# Mutating a nanobody against a Ruthenibacterium DUF6673 protein

The target is a DUF6673 domain-containing protein from Ruthenibacterium, and the binder is a nanobody.

Target sequence: MATIKVLDTELELDLLDADELEKVDAALQAVEGDAQQDPALSQADNMRKQVGAVRKAFDTIFGEGTGLRVMGEKNHLGVALTAFAQLTDAVQTQRAEFERSISSIKAKYSPNRAQRRAAAKK

Starting nanobody: EVQLVESGGGLVQPGGSLRLSCTTSTSIMSDFLMGWYRQAPGKQRELVASILSSGSAYYADSMKGRFTISRDNARNTVFLEMNNLTTEDTAVYYCNAFDVSRLANFKIYWGQGTQVTVSS

Structure prediction before any mutation:
């Protein structure tokens, strides 16, 4: 379990927990659609839409009200995008650590794949 | 693909100042959130400051008043001016770029880092 900091808020994120991984995957996929610019909306309403999409992602991952606690009430695009970049970085960091752990396990059980391939050619 | 190169790090005495630069391999698009992060030995990488193409900046609370982020879009460069440095500011400083035009991409580009050492 790891503590991450987003803006000035500490949150708990543990992608080795399958339920948390599922929430993160769902939240990040939903941002893709929720934050899409709509040419029928004003610039200000598109900004509110993007800020809202980020706020909702935090609520999905960490629980209702988290987006408000992290980002506040302002529909400020710079704050929202900074928070989202920090979340994205934390997720990528934990995924990289997870993949490194899995690669270490795989190497232990298949340590000489190159040697086996060379032996098979003989 | 975006490549980032930091420079301007080095050894400085406490109370001193440094200006870090981050140059991109392509024009800084209006759609990038640029940021400075740092990582001290044994610590997680932490945000220092971020800046939109508009010049709107966000600073981590611990950095306010001492550090200034700025960008020169015409020169594809982001700066971090650091003043009144202390030994607690010793870290590798990283520049990043986050593509904000398509939140679906989620791509963060990182530089290699530049070392800042504050020591007597």
């Amino acid at each position: 379990m790891a503590t991450i900091k987003v803006l000035d808020t500490e949150l708990e994120l543990d992608l080795l927990d399958a339920d948390e991984l599922e929430k993160v995957d769902a939240a990040l996929q939903a941002v893709e659609g929720d934050a899409q610019q709509d040419p029928a909306l004003s610039q200000a309403d598109n900004m509110r839409k993007q800020v809202g999409a980020v706020r909702k992602a935090f609520d999905t991952i960490f629980g209702e009200g988290t987006g408000l606690r992290v980002m506040g009430e302002k529909n400020h695009l710079g704050v929202a995008l900074t928070a989202f970049a920090q979340l994205t970085d934390a997720v990528q960091t934990q995924r990289a650590e997870f993949e490194r752990s899995i690669s270490s396990i795989k190497a232990k059980y298949s340590p000489n794949r190159a040697q086996r391939r060379a032996a098979a050619k003989k | 693909e975006v490549q980032l190169v930091e420079s301007g790090g080095g050894l400085v005495q406490p109370g001193g100042s440094l200006r870090l630069s981050c140059t991109t391999s392509t024009s800084i698009m209006s759609d990038f959130l640029m940021g400075w992060y740092r990582q001290a030995p044994g610590k997680q990488r932490e945000l220092v400051a971020s800046i939109l193409s508009s010049g709107s900046a966000y600073y981590a609370d611990s950095m306010k008043g001492r550090f200034t982020i700025s960008r020169d879009n015409a020169r594809n460069t982001v700066f971090l001016e650091m003043n009144n440095l202390t030994t607690e500011d010793t870290a590798v400083y990283y520049c990043n770029a986050f593509d904000v035009s398509r939140l679906a991409n989620f791509k963060i580009y990182w530089g290699q880092g530049t070392q800042v050492t504050v020591s007597s």

The site is mostly helical, taking in target residues from L28 to A35 and G78 to T93, with L7, D8 and H76 in loops. Numbering is sequential along each chain and follows no antibody scheme. All structures and binding changes here are computed, not measured.

## 1. Y to R at position 58

In CDR2, the binder's Y58 rests against target L7 and T82 and hydrogen-bonds to D8. Does arginine leave binding intact?

Prediction: No, modelled binding is far worse. R58 trades those contacts for target V79, suggesting that a flexible, charged chain fits this partly nonpolar patch poorly.

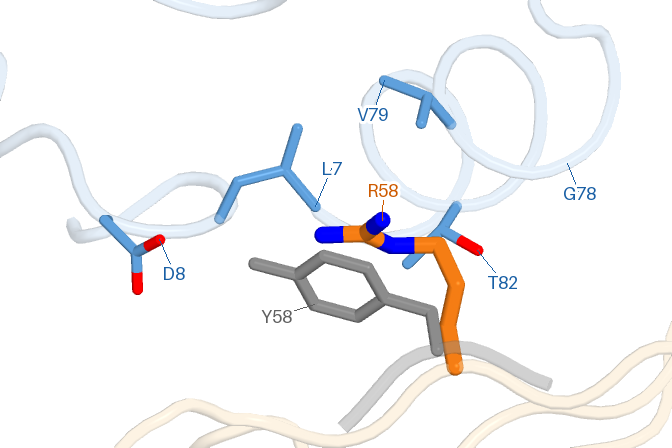
Y to R at position 58, with the old side chain gray, the new one orange, and target L7, D8, V79 and T82 blue. The close-ups each come from a single predicted structure, whose polar contacts are dashed; the text goes by what most predictions agree on, which may be fewer bonds.

## 2. V to D at position 100

V100 in CDR3 touches target L81. With aspartate here, how well does the nanobody bind?

Prediction: Probably less well than before. D100 still meets L81, so the likely cost is holding a charge against a hydrophobic side chain.

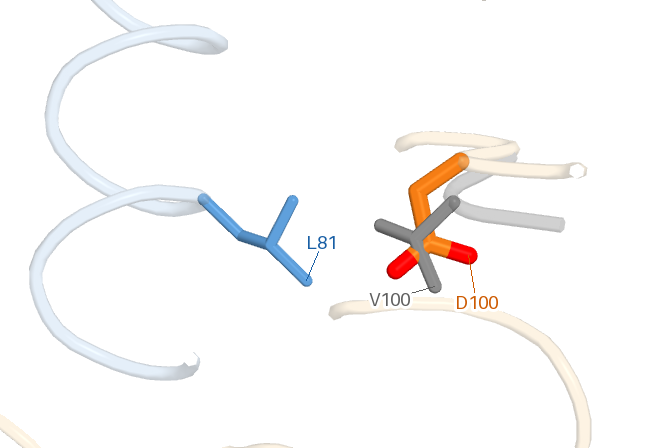
V to D at position 100, beside target L81.

## 3. L to G at position 33

L33 in CDR1 lies against target L81 and T82. Is the glycine mutant likely to gain or lose affinity?

Prediction: It is expected to lose affinity. G33 makes no lasting target contact, and shifts elsewhere apparently cannot replace the leucine's packing.

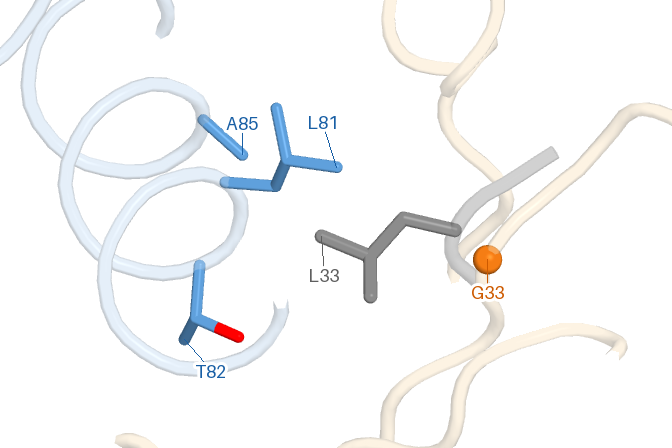
L to G at position 33, near target L81, T82 and A85.

## 4. Y to F at position 58

This mutation removes the hydroxyl from binder Y58, which contacts target L7, D8 and T82. Which binds more strongly, the mutant or the best design so far?

Prediction: The best design so far, still the starting nanobody, is predicted to be stronger. F58 keeps target L7 and T82 and adds V79, but loses the hydrogen bond to D8, which may matter in this design.

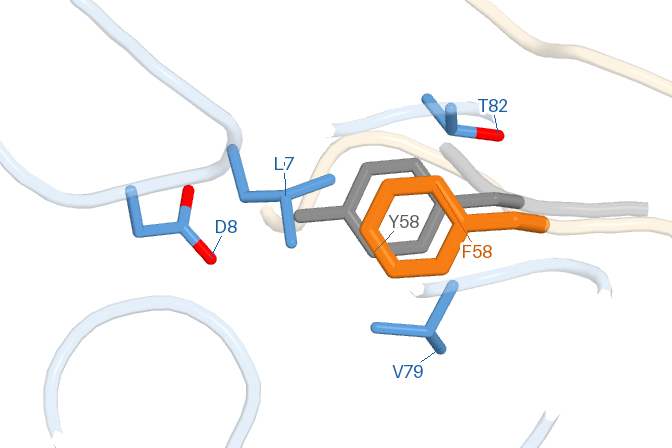
Y to F at position 58, with target L7, D8, V79 and T82.

## 5. L to F at position 52

L52 in CDR2 sits against target G78. What does phenylalanine do to affinity?

Prediction: It lowers the computed affinity. F52 contacts target L77 and L81 instead, perhaps because the ring cannot settle over the glycine as leucine does.

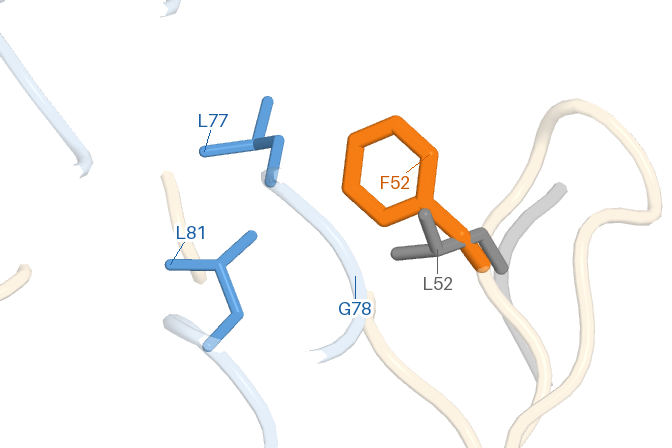
L to F at position 52, with target L77, G78 and L81.

## 6. F to A at position 106

F106 in CDR3 touches target L28, V31 and F84, and its backbone hydrogen-bonds to Q92. Does alanine leave binding intact?

Prediction: Yes, and predicted binding improves, so the mutation is kept. A106 gives up the ring's contacts but retains the backbone bond. Binder L103 gains a backbone hydrogen bond to target E32, and binder Y37 reaches target Q86. Removing bulk may let the loop seat better.

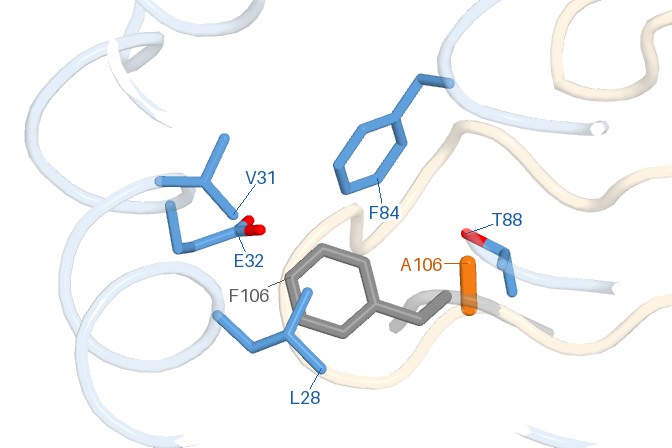
F to A at position 106, with target L28, V31, E32 and F84.

## 7. S to N at position 50

S50 in CDR2 hydrogen-bonds to target T82. With asparagine in its place, how well does the nanobody bind?

Prediction: Probably less well than the best design so far. N50 keeps the bond, but binder L33 parts from T82 and binder L52 from target G78. The longer side chain may crowd its neighbours.

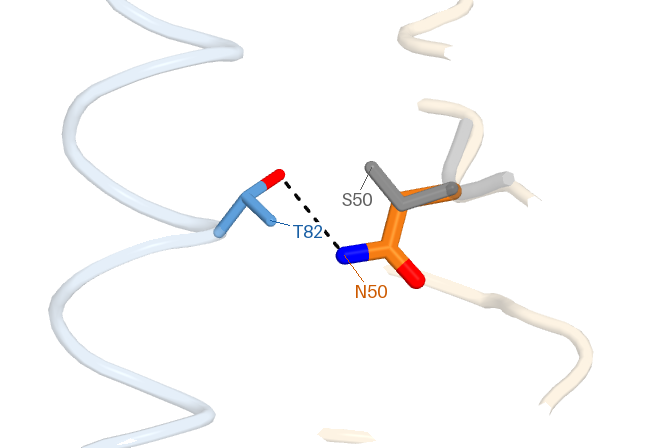
S to N at position 50, beside target T82.

## 8. L to M at position 103

L103 in CDR3 contacts target V31 and F84, with a backbone hydrogen bond to E32. Is methionine likely to gain or lose affinity?

Prediction: Likely neither; modelled affinity holds. M103 lacks the backbone bond but keeps the hydrophobic contacts, which may be enough. Leucine stays.

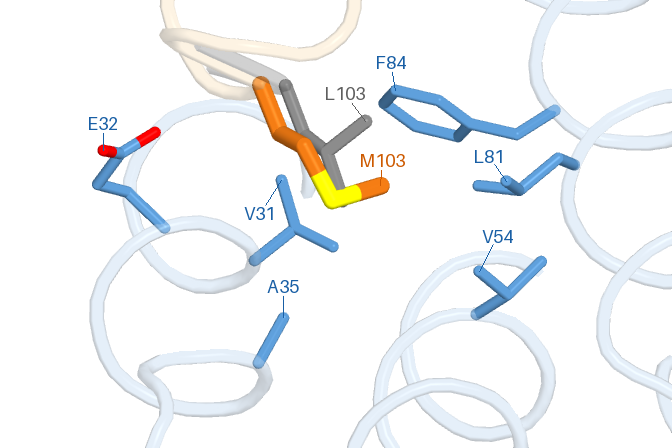
L to M at position 103, with target V31, E32 and F84.

## 9. S to Y at position 56

S56 in CDR2 only grazes target H76. Which binds more strongly, the tyrosine mutant or the best design so far?

Prediction: Neither; they are computed to be about equal. Y56 lies against target H76 and G78, but framework contacts with target Q86 and T82 disappear, possibly cancelling the benefit. Serine stays.

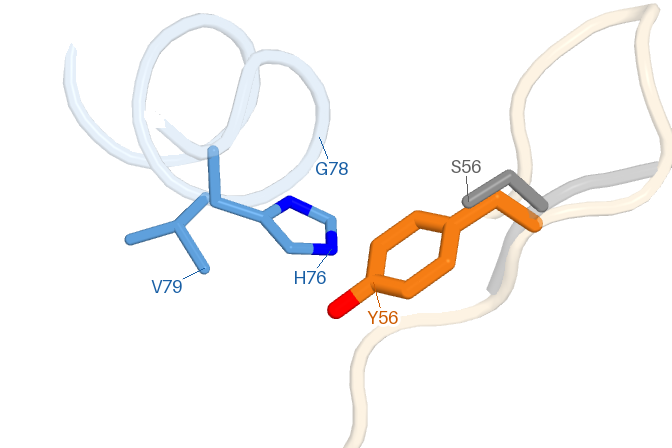
S to Y at position 56, with target H76, G78 and V79.

## 10. Y to M at position 58

In the best design so far, binder Y58 touches target L7 and V79 and no longer bonds to D8. What does methionine do to affinity?

Prediction: Nothing meaningful; predicted affinity holds steady, and tyrosine stays. M58 contacts target V79 and T82. With no D8 bond left to lose, a nonpolar substitute seems adequate.

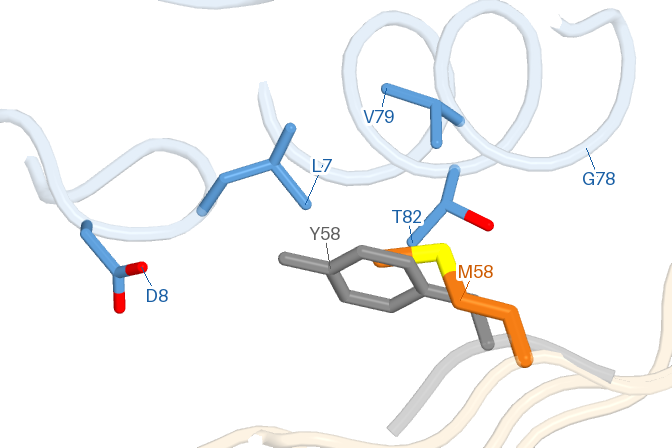
Y to M at position 58, with target L7, D8, V79 and T82.

## 11. I to H at position 108

I108 in CDR3 rests on target A85, T88 and D89. Does histidine leave binding intact?

Prediction: Yes, and modelled binding improves, so H108 is carried forward with A106. It keeps those contacts and adds hydrogen bonds to target T88 and the backbone of A85. This polar fit plausibly outweighs losses elsewhere, including the bond from binder A106 to target Q92.

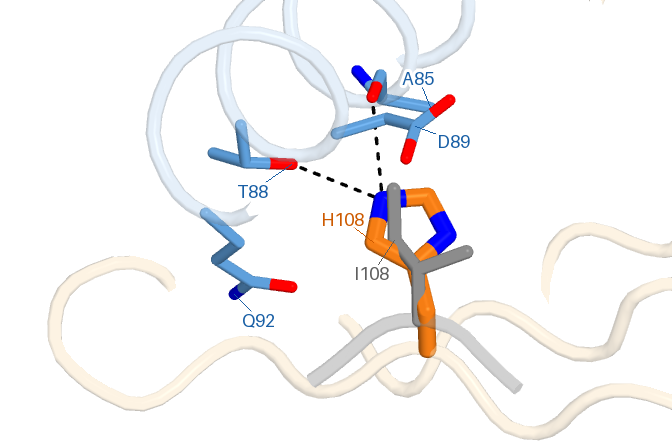
I to H at position 108, with target A85, T88, D89 and Q92.

## 12. L to F at position 33

Binder L33 is in contact with target L81 and T82. After mutation to phenylalanine, how well does the nanobody bind?

Prediction: Probably less well than before. F33 touches the same residues, so the contacts do not explain the loss. Since glycine also fares worse, the position may prefer leucine's intermediate size.

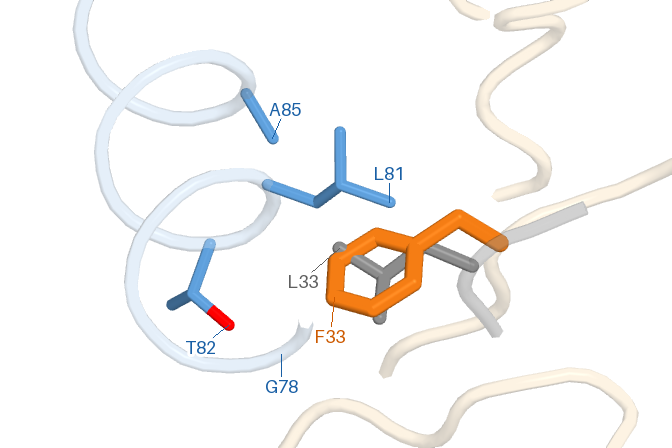
L to F at position 33, with target G78, L81, T82 and A85.

## 13. S to I at position 30

S30 in CDR1 has no stable contact with the target. Is the isoleucine mutant likely to gain or lose affinity?

Prediction: Likely neither; affinity is expected to hold. I30 also stays clear of the target, which probably explains the indifference. The mutation is not kept.

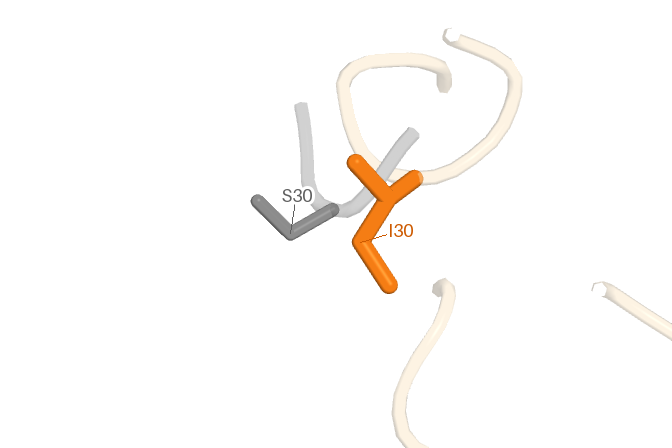
S to I at position 30, with no target residue close enough to draw.

## 14. N to K at position 105

N105 in CDR3 makes no consistent target contact. Which binds more strongly, the lysine mutant or the best design so far?

Prediction: The mutant is predicted to be stronger and is kept. K105 has no steady partner either, so its own contacts offer no explanation. Nearby, binder A106 meets target T88 and regains its bond to Q92, while binder L103 shifts from target V31 to L81 and binder F98 leaves T88. The effect may come through loop shape.

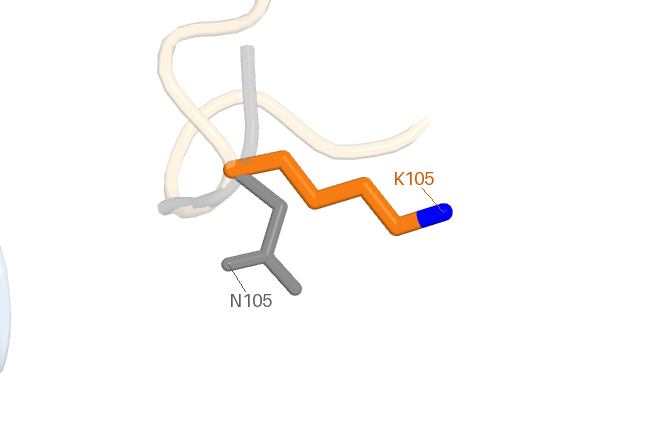
N to K at position 105, with no target residue near enough to show.

## 15. A to S at position 106

Binder A106 now touches target T88 and hydrogen-bonds through its backbone to Q92. What does serine do to affinity?

Prediction: It lowers the modelled affinity, so alanine stays. S106 only brushes target F84 and T88, and the backbone bond is gone. A hydroxyl may suit this partly nonpolar spot less well than a plain methyl group.

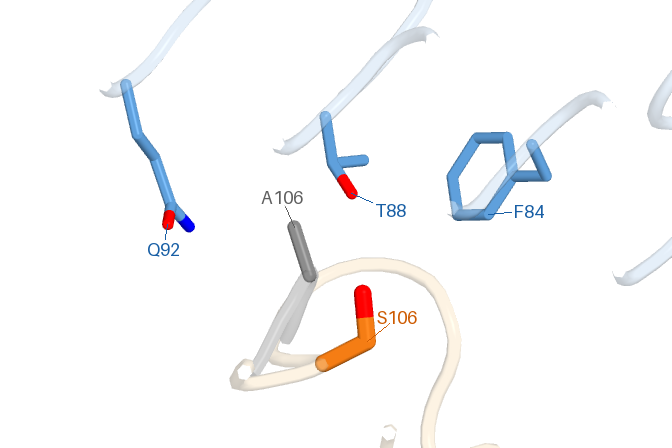
A to S at position 106, with target F84, T88 and Q92.

## What this target wants from a binder

The best design overall is mutant 14, which combines F to A at position 106, I to H at position 108 and N to K at position 105. Its predicted binding is far better than the starting nanobody's, and its interface is modelled with confidence.

Final nanobody: EVQLVESGGGLVQPGGSLRLSCTTSTSIMSDFLMGWYRQAPGKQRELVASILSSGSAYYADSMKGRFTISRDNARNTVFLEMNNLTTEDTAVYYCNAFDVSRLAKAKHYWGQGTQVTVSS

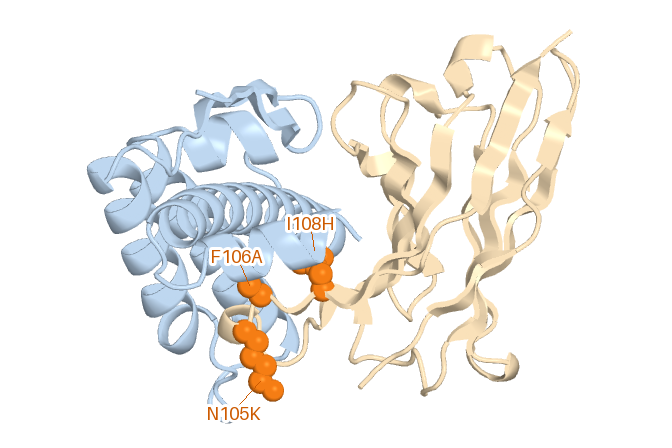
The final complex, with the target pale blue, the binder pale orange and the mutated side chains as orange spheres.

The predictions favor nonpolar cover for target L81 and F84, supplied by binder L33, V100 and L103, with methionine tolerated at 103. In CDR2 they favor a small hydrogen-bonding serine at 50 for target T82, leucine at 52 over target G78, and tyrosine at 58, where methionine also serves in the A106 background.

In CDR3 they favor a small nonpolar residue at 106, a histidine at 108 that both packs and hydrogen-bonds around target A85 and T88, and lysine at 105, whose benefit seems indirect. Binder F98 covers target F84 and A85, and salt bridges join binder R45 to target D89 and binder R102 to target E32, though no mutant tests these.

The predictions argue against aspartate at binder position 100, arginine at 58, and phenylalanine at 58 while tyrosine bonds to target D8. They also disfavor extra bulk at 50 or 52, either glycine or phenylalanine at 33, and a large ring or a hydroxyl at 106.